The target was an archaeal protein containing a pyruvate kinase C-terminal domain, with this sequence: MEKKIVYFEERGERNTEETLKLAKGRALELGIKHVVVASTSGETGKRAIEVFSGTGINVVVVTHQAGYKQENKLEMKEEYRKFIEERAKLVISSDLFTGVPKLVTQKYGGYSPFNLIADTLRLFSEGMKVCVEIAVMAADAGAIPVDEEVIAIAGTAKGADTAVVLKPANVHRFFDIDIREIIAIPREK

The starting binder was a 67-residue miniprotein: FVTEEEELEEALRINRGAARLIIRLLRRFGDGLDPEIRRALRRMLRRVRRNIRRFERALREYRRRNQ

A model of the two together, with the target as the first chain:
């Protein structure tokens, strides 16, 4: 089977529409039933719901927990939150890699394992790291299954520039996650 | 409460998992990766292997002191 990767020249939100279009096309080709999308403000989440409309594909939008930047405040705008909750699942959870930095590395030295995992994924793109994060967050929320392929969609800062096919995992079995295809990714990191 | 031994065991588990992840990424995507990215993945693998050795030593020393 021939697998195509689309490489965007630049990273970031400028690629959002094409990333979503490519992800939709690949989801239909593979018979994928679940798509997970990162969205801080909700704008990308709304666009994903609109793009996947009529496909029967379960769209899950993942965003930051309250208190990420401001105490007791979600980053997601209320108008987008309402739109998303009426049409899809919204997962609000702690970031996998930024919320649990503590290990014995401070005592014995070395590179933090969670930071190492995040930095390894970032070698591909920021969106790759976020794709893995949101897949685990959605799986732990019970919003997607762990025994079939899903598509994860994320980007750099906001919007989308990365889409991957992966088999998700729960956080307690994090290393069971299996990144199977890169649908689209920026050449710029 | 989590003991120092349990933290060391968890650190080893995570570092060993990270090594396996890096190896899988290199095998699956390595031929199509920019050579700079491939080299960076290999550097990360070396860092993880150093962590494993460091924590294995720390765990052996902890157990000897507390046995």
């Amino acid at each position: 089977m021939e697998k195509k990767i689309v490489y965007f020249e630049e990273r970031g939100e400028r690629n959002t529409e094409e990333t979503l279009k490519l992800a939709k096309g690949r989801a239909l080709e593979l018979g994928i039933k679940h798509v997970v999308v990162a969205s801080t403000s909700g704008e990308t989440g709304k666009r994903a719901i609109e793009v996947f409309s009529g496909t029967g594909i379960n769209v899950v939008v993942v965003t930051h927990q309250a208190g990420y930047k401001q105490e007791n405040k979600l980053e997601m705008k209320e108008e987008y939150r309402k739109f998303i909750e009426e049409r899809a699942k919204l997962v609000i959870s702690s970031d996998l890699f930024t919320g649990v930095p503590k290990l014995v590395t401070q005592k014995y030295g070395g590179y933090s394992p969670f930071n190492l995992i995040a930095d390894t994924l970032r070698l591909f793109s920021e969106g790759m790291k976020v794709c893995v994060e949101i897949a685990v967050m959605a799986a732990d929320a019970g919003a997607i299954p762990v025994d079939e392929e899903v598509i994860a969609i994320a980007g750099t800062a906001k919007g989308a520039d990365t889409a991957v096919v992966l088999k998700p995992a729960n956080v307690h079995r994090f290393f069971d996650i299996d990144i199977r295809e890169i649908i689209a990714i920026p050449r710029e990191k | 409460f989590v003991t120092e031994e349990e933290e060391l065991e968890e650190a080893l588990r995570i570092n060993r998992g990270a090594a396996r992840l890096i190896i899988r990424l290199l095998r699956r995507f390595g031929d199509g990766l920019d050579p700079e990215i491939r080299r960076a993945l290999r550097r990360m693998l070396r860092r993880v292997r150093r962590n494993i050795r460091r924590f294995e030593r720390a765990l052996r020393e902890y157990r000897r002191r507390n046995q």

The site was a largely hydrophobic, mostly helical surface. It ran from the target's Val104, Lys107 and Tyr108, past Tyr111, Pro113, Phe114 and Leu116, to Leu123 and Phe124, and was bordered by the segment from Phe174 to Ile182. The binder lay against it with two helices joined by a short loop. Every structure and binding effect described here was computed, and none was measured. Each variant was built on the best design so far, the reference, and compared with it.

The first replacement was Gly17→Phe, in the binder's first helix, where the glycine only grazed the target's Phe175. Computationally, this variant bound comparably to the reference and was not kept. The new ring packed against the target's Ile117, Phe174 and Phe175, but the binder shifted. Its Ile14, Ala18 and Arg24 picked up contacts, while Glu4 lost the target's Lys107 and Tyr108, and Glu7 lost Val104. The gains and losses may simply have cancelled.

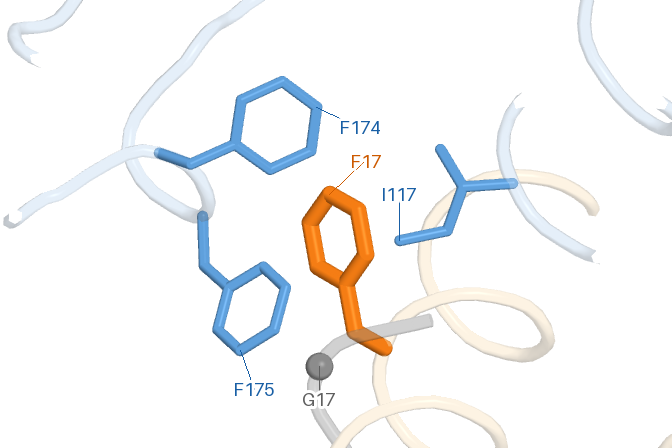
Gly17→Phe beside the target's Ile117, Phe174 and Phe175, with the old residue in gray, the new one in orange and target residues in blue. Only one of the repeated predictions is pictured each time, with dashes for its possible hydrogen bonds; a bond that most other predictions lack is treated as absent in the text.

Arg28→Trp, further along that helix, replaced an arginine that formed a salt bridge with the target's Asp178, hydrogen-bonded to the backbone of Ile179 and lay against Arg180. Modelled with the target, the variant seemed a far weaker binder and was dropped. It could not be placed with confidence. Tryptophan has neither the charge nor the flexible reach of arginine, both of which this polar edge probably needed.

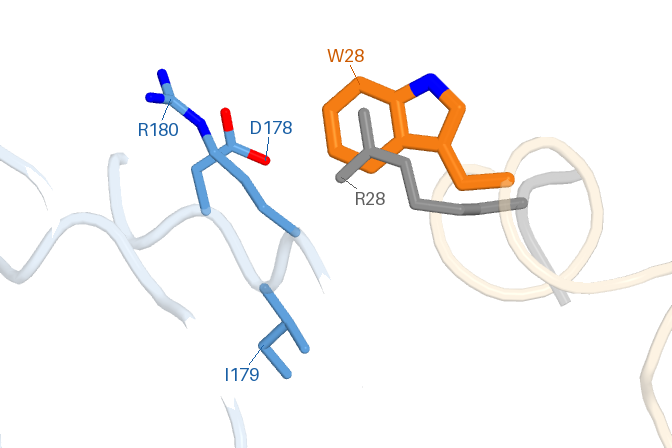
Arg28→Trp with the target's Asp178, Ile179 and Arg180.

Leu41→Trp changed a residue of the second helix that rested on the target's Leu123 and Phe124. Following this replacement, the binder was predicted to bind much more weakly, and the leucine stayed. No reliable arrangement of the complex emerged, plausibly because the indole was too large for the space between the helix and the target.

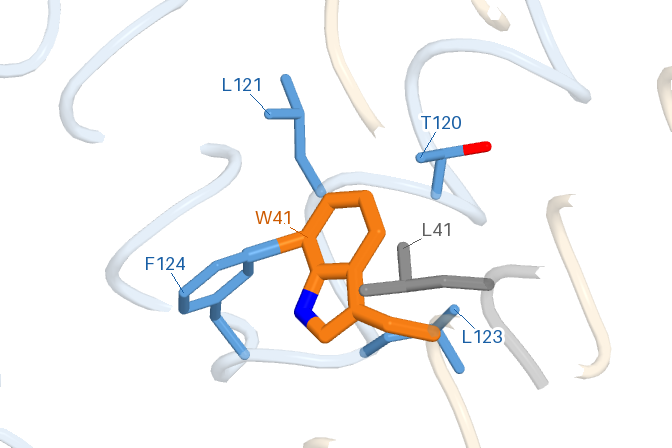
Leu41→Trp with the target's Thr120, Leu121, Leu123 and Phe124.

Ile14→Asn, in the first helix, replaced a side chain packed against the target's Pro113 and Phe114. Affinity was expected to fall sharply, and the variant was discarded. The binder's position became uncertain. Asparagine is close to isoleucine in size, so the likely problem was an amide facing nonpolar rings with little to satisfy its hydrogen bonds.

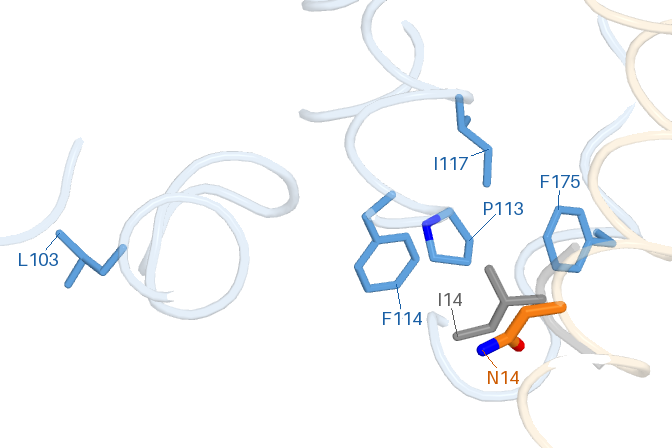
Ile14→Asn among the target's Leu103, Pro113, Phe114, Ile117 and Phe175.

Phe55→Val, late in the second helix, removed a ring that lay on the target's Val104, Thr105 and Tyr108. In the calculation, this binder compared unfavorably with the reference and was set aside. The model gave no trustworthy placement. Valine is hydrophobic too, but it was probably too short to cover that patch.

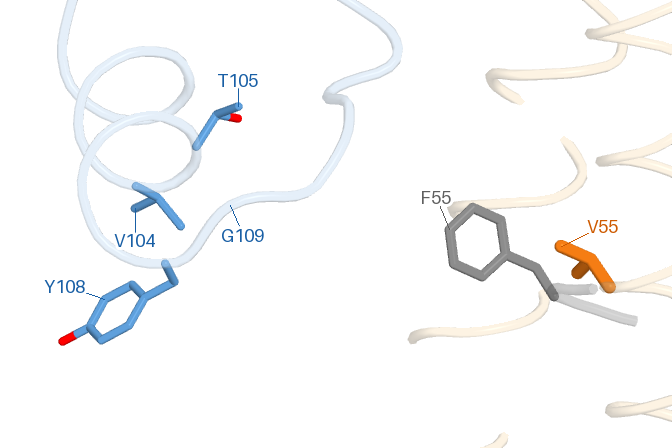
Phe55→Val with the target's Val104, Thr105, Tyr108 and Gly109.

Gly17→Leu and Arg24→Ile came together in the first helix. The glycine hardly met the target's Phe175, whereas the arginine hydrogen-bonded to the backbone of Phe175 and Ile177. The modelled variant appeared to be a far weaker binder and went no further. It had no dependable binding geometry. Isoleucine cannot make the arginine's hydrogen bonds, and leucine may have crowded the interface, but the two effects could not be separated.

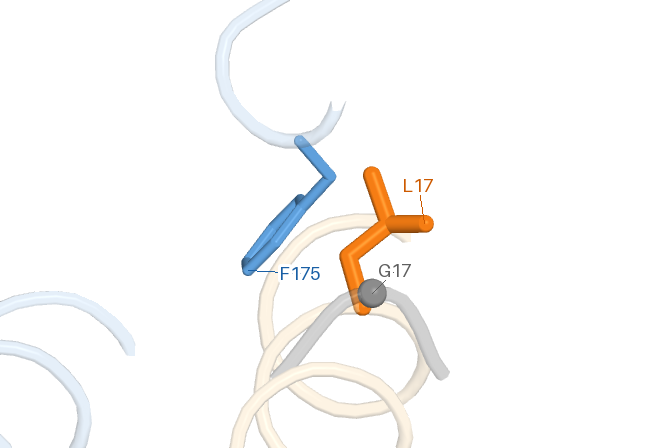
The Gly17→Leu replacement beside the target's Phe175.

Ile37→Thr, near the start of the second helix, altered a residue touching the target's Leu123. After this change the binder was predicted to bind more strongly, and it became the reference. Threonine kept the Leu123 contact. Elsewhere, the binder's Phe29 reached the target's Arg180, and the backbone of Gly32 hydrogen-bonded to the target's Tyr7. A smaller, partly polar side chain may have let the neighboring loop settle closer.

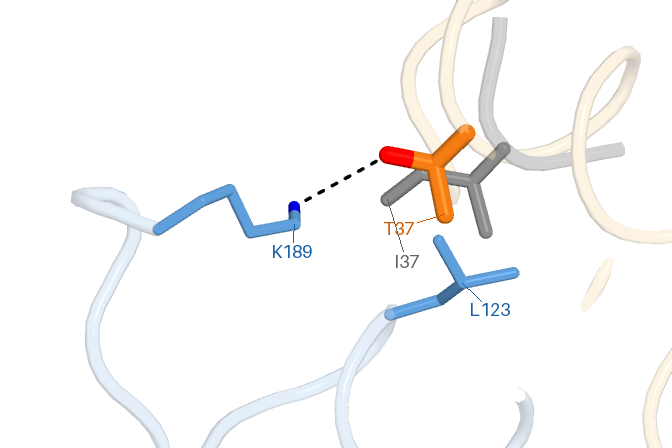
Ile37→Thr with the target's Leu123 and Lys189.

Leu8→Phe, early in the first helix, replaced a leucine nestled against the target's Val104 and Tyr108. Predicted affinity decreased, so the reference stood. The phenylalanine made no persistent contact with the target, suggesting that a flat, rigid ring could not fit where the branched leucine had.

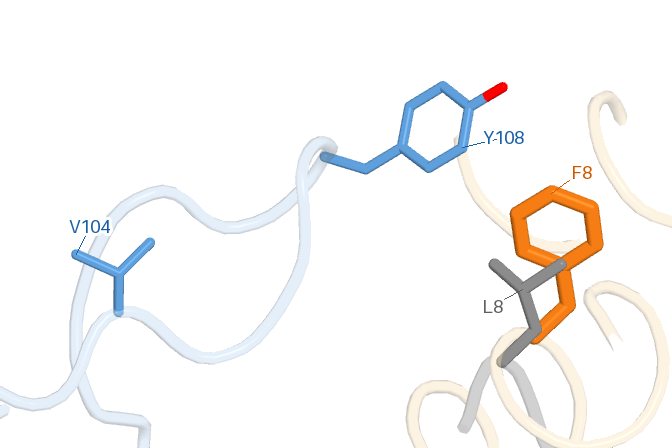
Leu8→Phe with the target's Val104 and Tyr108.

Glu7→Met changed the adjacent residue, which in the current reference lay against the target's Leu103 and Val104 and hydrogen-bonded to the Val104 backbone. Computationally, the variant bound favorably compared with the reference, and it was carried forward. Methionine kept the packing on both residues without the hydrogen bond. Removing a carboxylate from a greasy surface presumably outweighed that loss.

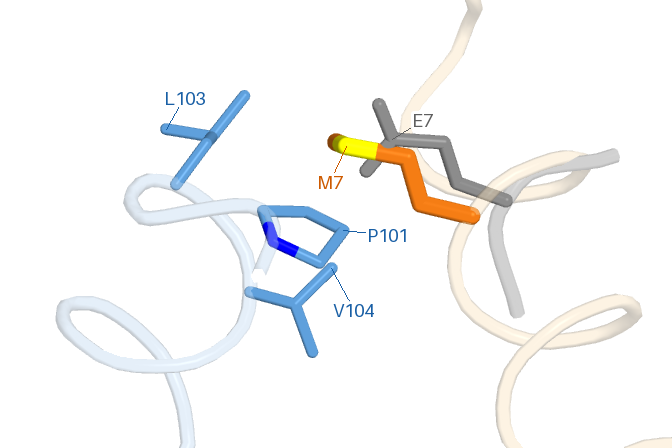
Glu7→Met with the target's Pro101, Leu103 and Val104.

Leu41→Val returned to the leucine lying on the target's Leu123 and Phe124. In the modelled complex this seemed a stronger binder, and it became the reference. Valine touched only Leu123, and the binder's Ala18 gained the target's Ile117. Meanwhile the binder's Arg28 lost Arg180, Phe29 lost Phe124, and Gly32 lost its bond to Tyr7. These contacts alone did not explain the gain, but together with the tryptophan result it suggested that room here was limited.

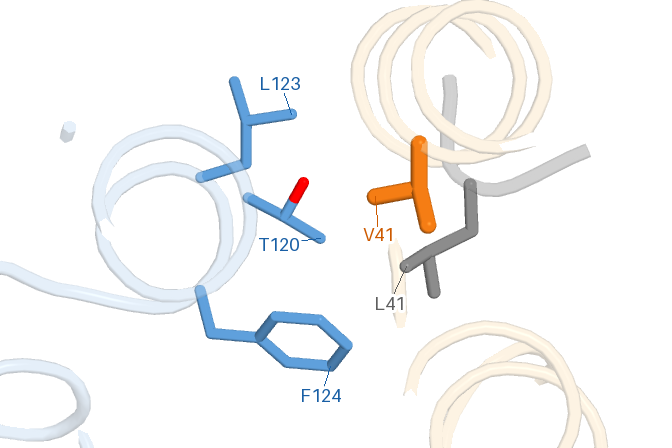
Leu41→Val with the target's Thr120, Leu123 and Phe124.

Leu33→Met, in the connecting loop, replaced another leucine in contact with the target's Phe124. With methionine there, the binder was predicted to bind more weakly, and it was not retained. The Phe124 contact survived, while the binder's Leu21 gained Phe175 and Phe29 regained Phe124. Nothing in these contacts accounted for the decline, though a more flexible side chain may cost more to hold in place.

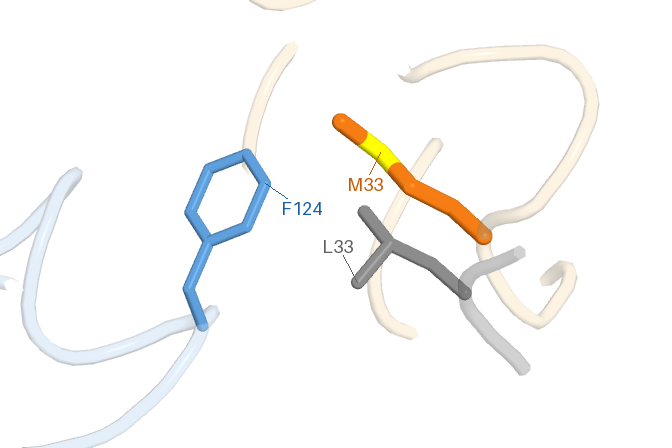
Leu33→Met beside the target's Phe124.

Arg47→Ile and Asn51→Gln were made together in the second helix. The arginine lay against the target's Tyr111, and the asparagine hydrogen-bonded to that residue's backbone. Affinity was expected to increase, and both replacements entered the reference. Ile47 packed on Tyr111 and Leu116, while the binder's Val48 lost Leu116. Gln51 preserved the hydrogen bond and also leaned on Tyr111. Fuller nonpolar coverage of the tyrosine probably helped, although neither replacement could be credited alone.

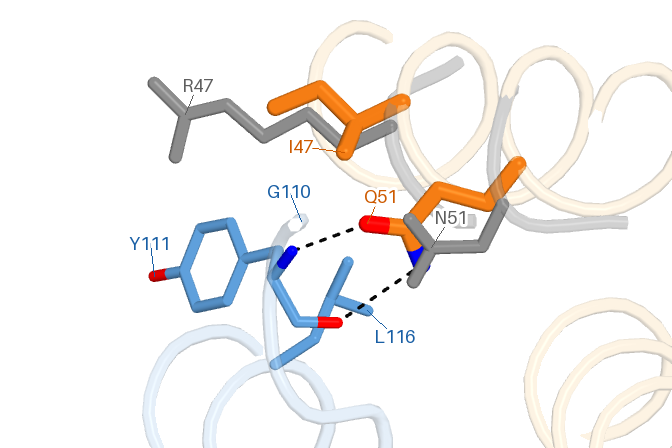
Arg47→Ile and Asn51→Gln with the target's Gly110, Tyr111 and Leu116.

Phe55→Tyr added a hydroxyl to the ring resting on the target's Val104 and Tyr108. By computation, the variant bound about as well as the reference, which was unchanged. Tyrosine kept that packing and hydrogen-bonded to the backbone of the target's Gly109, and the binder's Gln51 reached Gly110. The new bond may have only repaid the cost of taking the hydroxyl out of water.

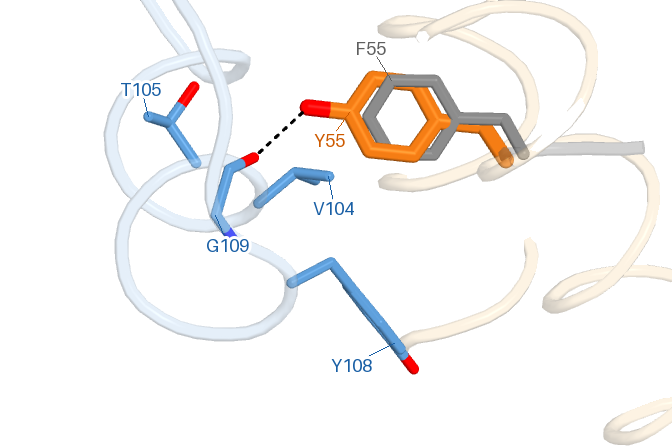
Phe55→Tyr with the target's Val104, Thr105, Tyr108 and Gly109.

Phe55→Ser was paired with Ala58→His, replacing the same ring and a nearby alanine that just brushed the target's Tyr108. The modelled variant seemed a weaker binder and was dropped. Neither new residue held a lasting contact. The binder's Val48 regained Leu116, but Glu4 lost Lys107 and Tyr108, and Leu8 lost Tyr108. Removing the ring may have loosened this whole end, consistent with the valine result, though the histidine could have contributed.

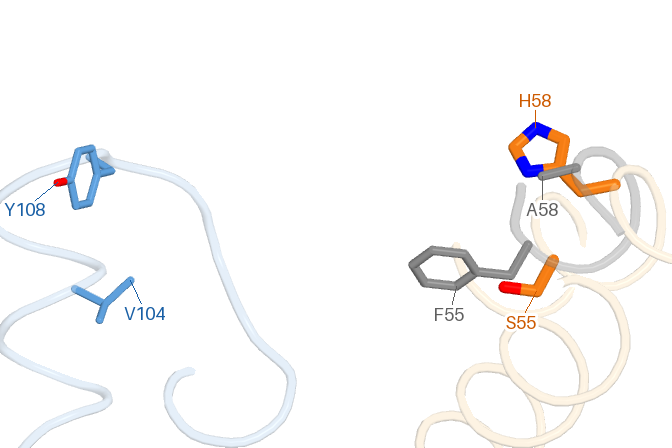
Phe55→Ser and Ala58→His with the target's Val104 and Tyr108.

Arg42→Glu and Phe55→Tyr combined a charge reversal, at a second-helix position with no stable target contact, with another change to the ring on the target's Val104 and Tyr108. The binder was predicted to bind about as strongly as before, and neither was kept. Glu42 also stayed clear of the target, while Tyr55 again bonded to the Gly109 backbone and Gln51 touched Gly110. Since tyrosine alone had been neutral, the charge at position 42 apparently mattered little.

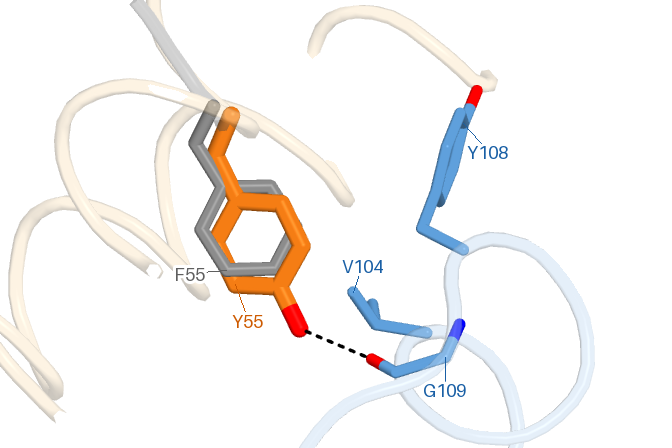
The Phe55→Tyr replacement with the target's Val104, Tyr108 and Gly109.

Gly17→Phe was then made on the current reference, where the glycine still only skimmed the target's Phe175. Predicted affinity decreased, and the glycine stayed. The ring again packed against Ile117, Phe174 and Phe175, with no other contacts changing, so the contacts offered no explanation. A replacement that was neutral in one background had become costly in another, perhaps because the revised binder accommodated bulk less readily.

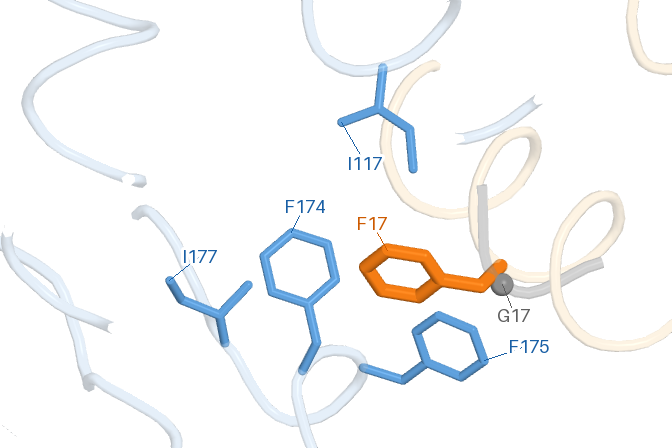
Gly17→Phe with the target's Ile117, Phe174, Phe175 and Ile177.

Glu4→Asn, at the start of the first helix, replaced a glutamate that formed a salt bridge with the target's Lys107 and a hydrogen bond with Tyr108. Computationally, it bound unfavorably compared with the reference and was discarded. Asparagine, shorter and uncharged, held neither partner. A new salt bridge between the binder's Asp34 and the target's Lys189 apparently did not compensate.

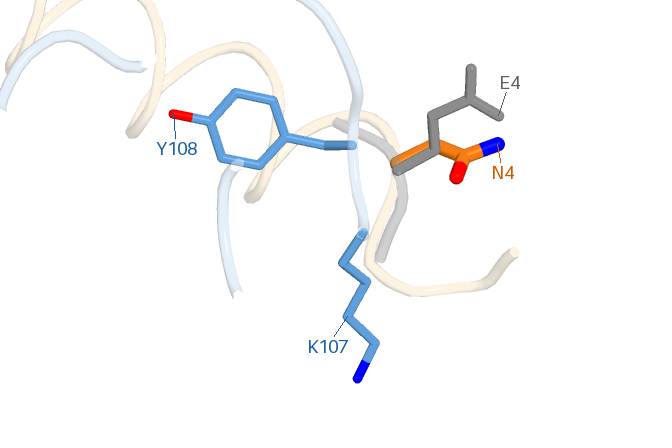
Glu4→Asn with the target's Lys107 and Tyr108.

Asn15→Glu changed a first-helix residue lying against the target's Pro113. In the model, this variant seemed no different as a binder, and the asparagine was retained. Glutamate kept the proline contact, and the binder's Val48 touched Leu116 again. The position was probably exposed enough to tolerate a charge.

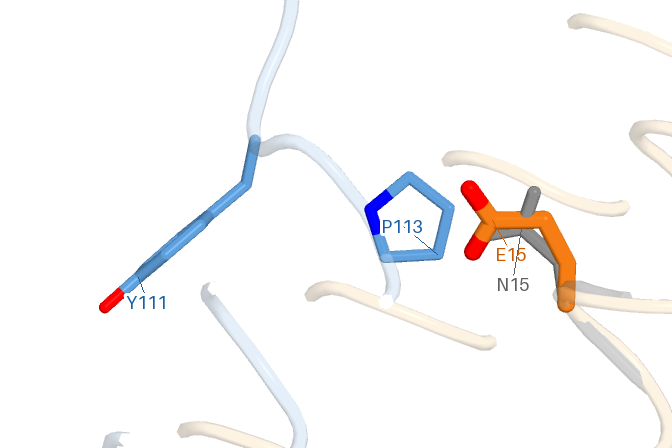
Asn15→Glu with the target's Tyr111 and Pro113.

The best design carried Glu7→Met, Ile37→Thr, Leu41→Val, Arg47→Ile and Asn51→Gln. It was predicted to bind far better than the starting binder, with a confidently modelled interface, although Met7 was no longer among its clear contacts.

Its sequence was: FVTEEEMLEEALRINRGAARLIIRLLRRFGDGLDPETRRAVRRMLRIVRRQIRRFERALREYRRRNQ

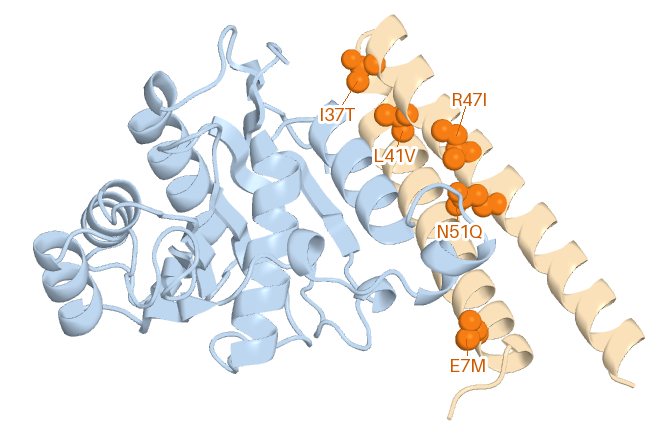
The final complex, with the target in pale blue, the binder in pale orange and the side chains that differ from the start as orange spheres.

Overall, the predictions favored a well-fitted hydrophobic core held by charged residues at its edges. The binder needed an acid at position 4 for the target's Lys107 and Tyr108, and arginine at 28 for Asp178 and the Ile179 backbone. Arg24, which also paired with Asp178 in the final model, seemed worth keeping, though it was never changed alone.

Between those anchors, the predictions favored leucine at 8 and an aromatic ring at 55 around the target's Tyr108, methionine over glutamate at 7, and a nonpolar residue at 14 on Pro113 and Phe114. Ile47 with Gln51 suited Tyr111. The target's Leu123 was best met by compact threonine and valine at 37 and 41, and Phe124 by leucine at 33, alongside the untested Leu25 and Phe29.

The changes to avoid were aromatic bulk at 8 or 41, a polar residue at 14, a small one at 55, and loss of the charge at 4 or 28. Filling the space at Gly17 brought no predicted benefit, and more contacts did not reliably mean stronger predicted binding.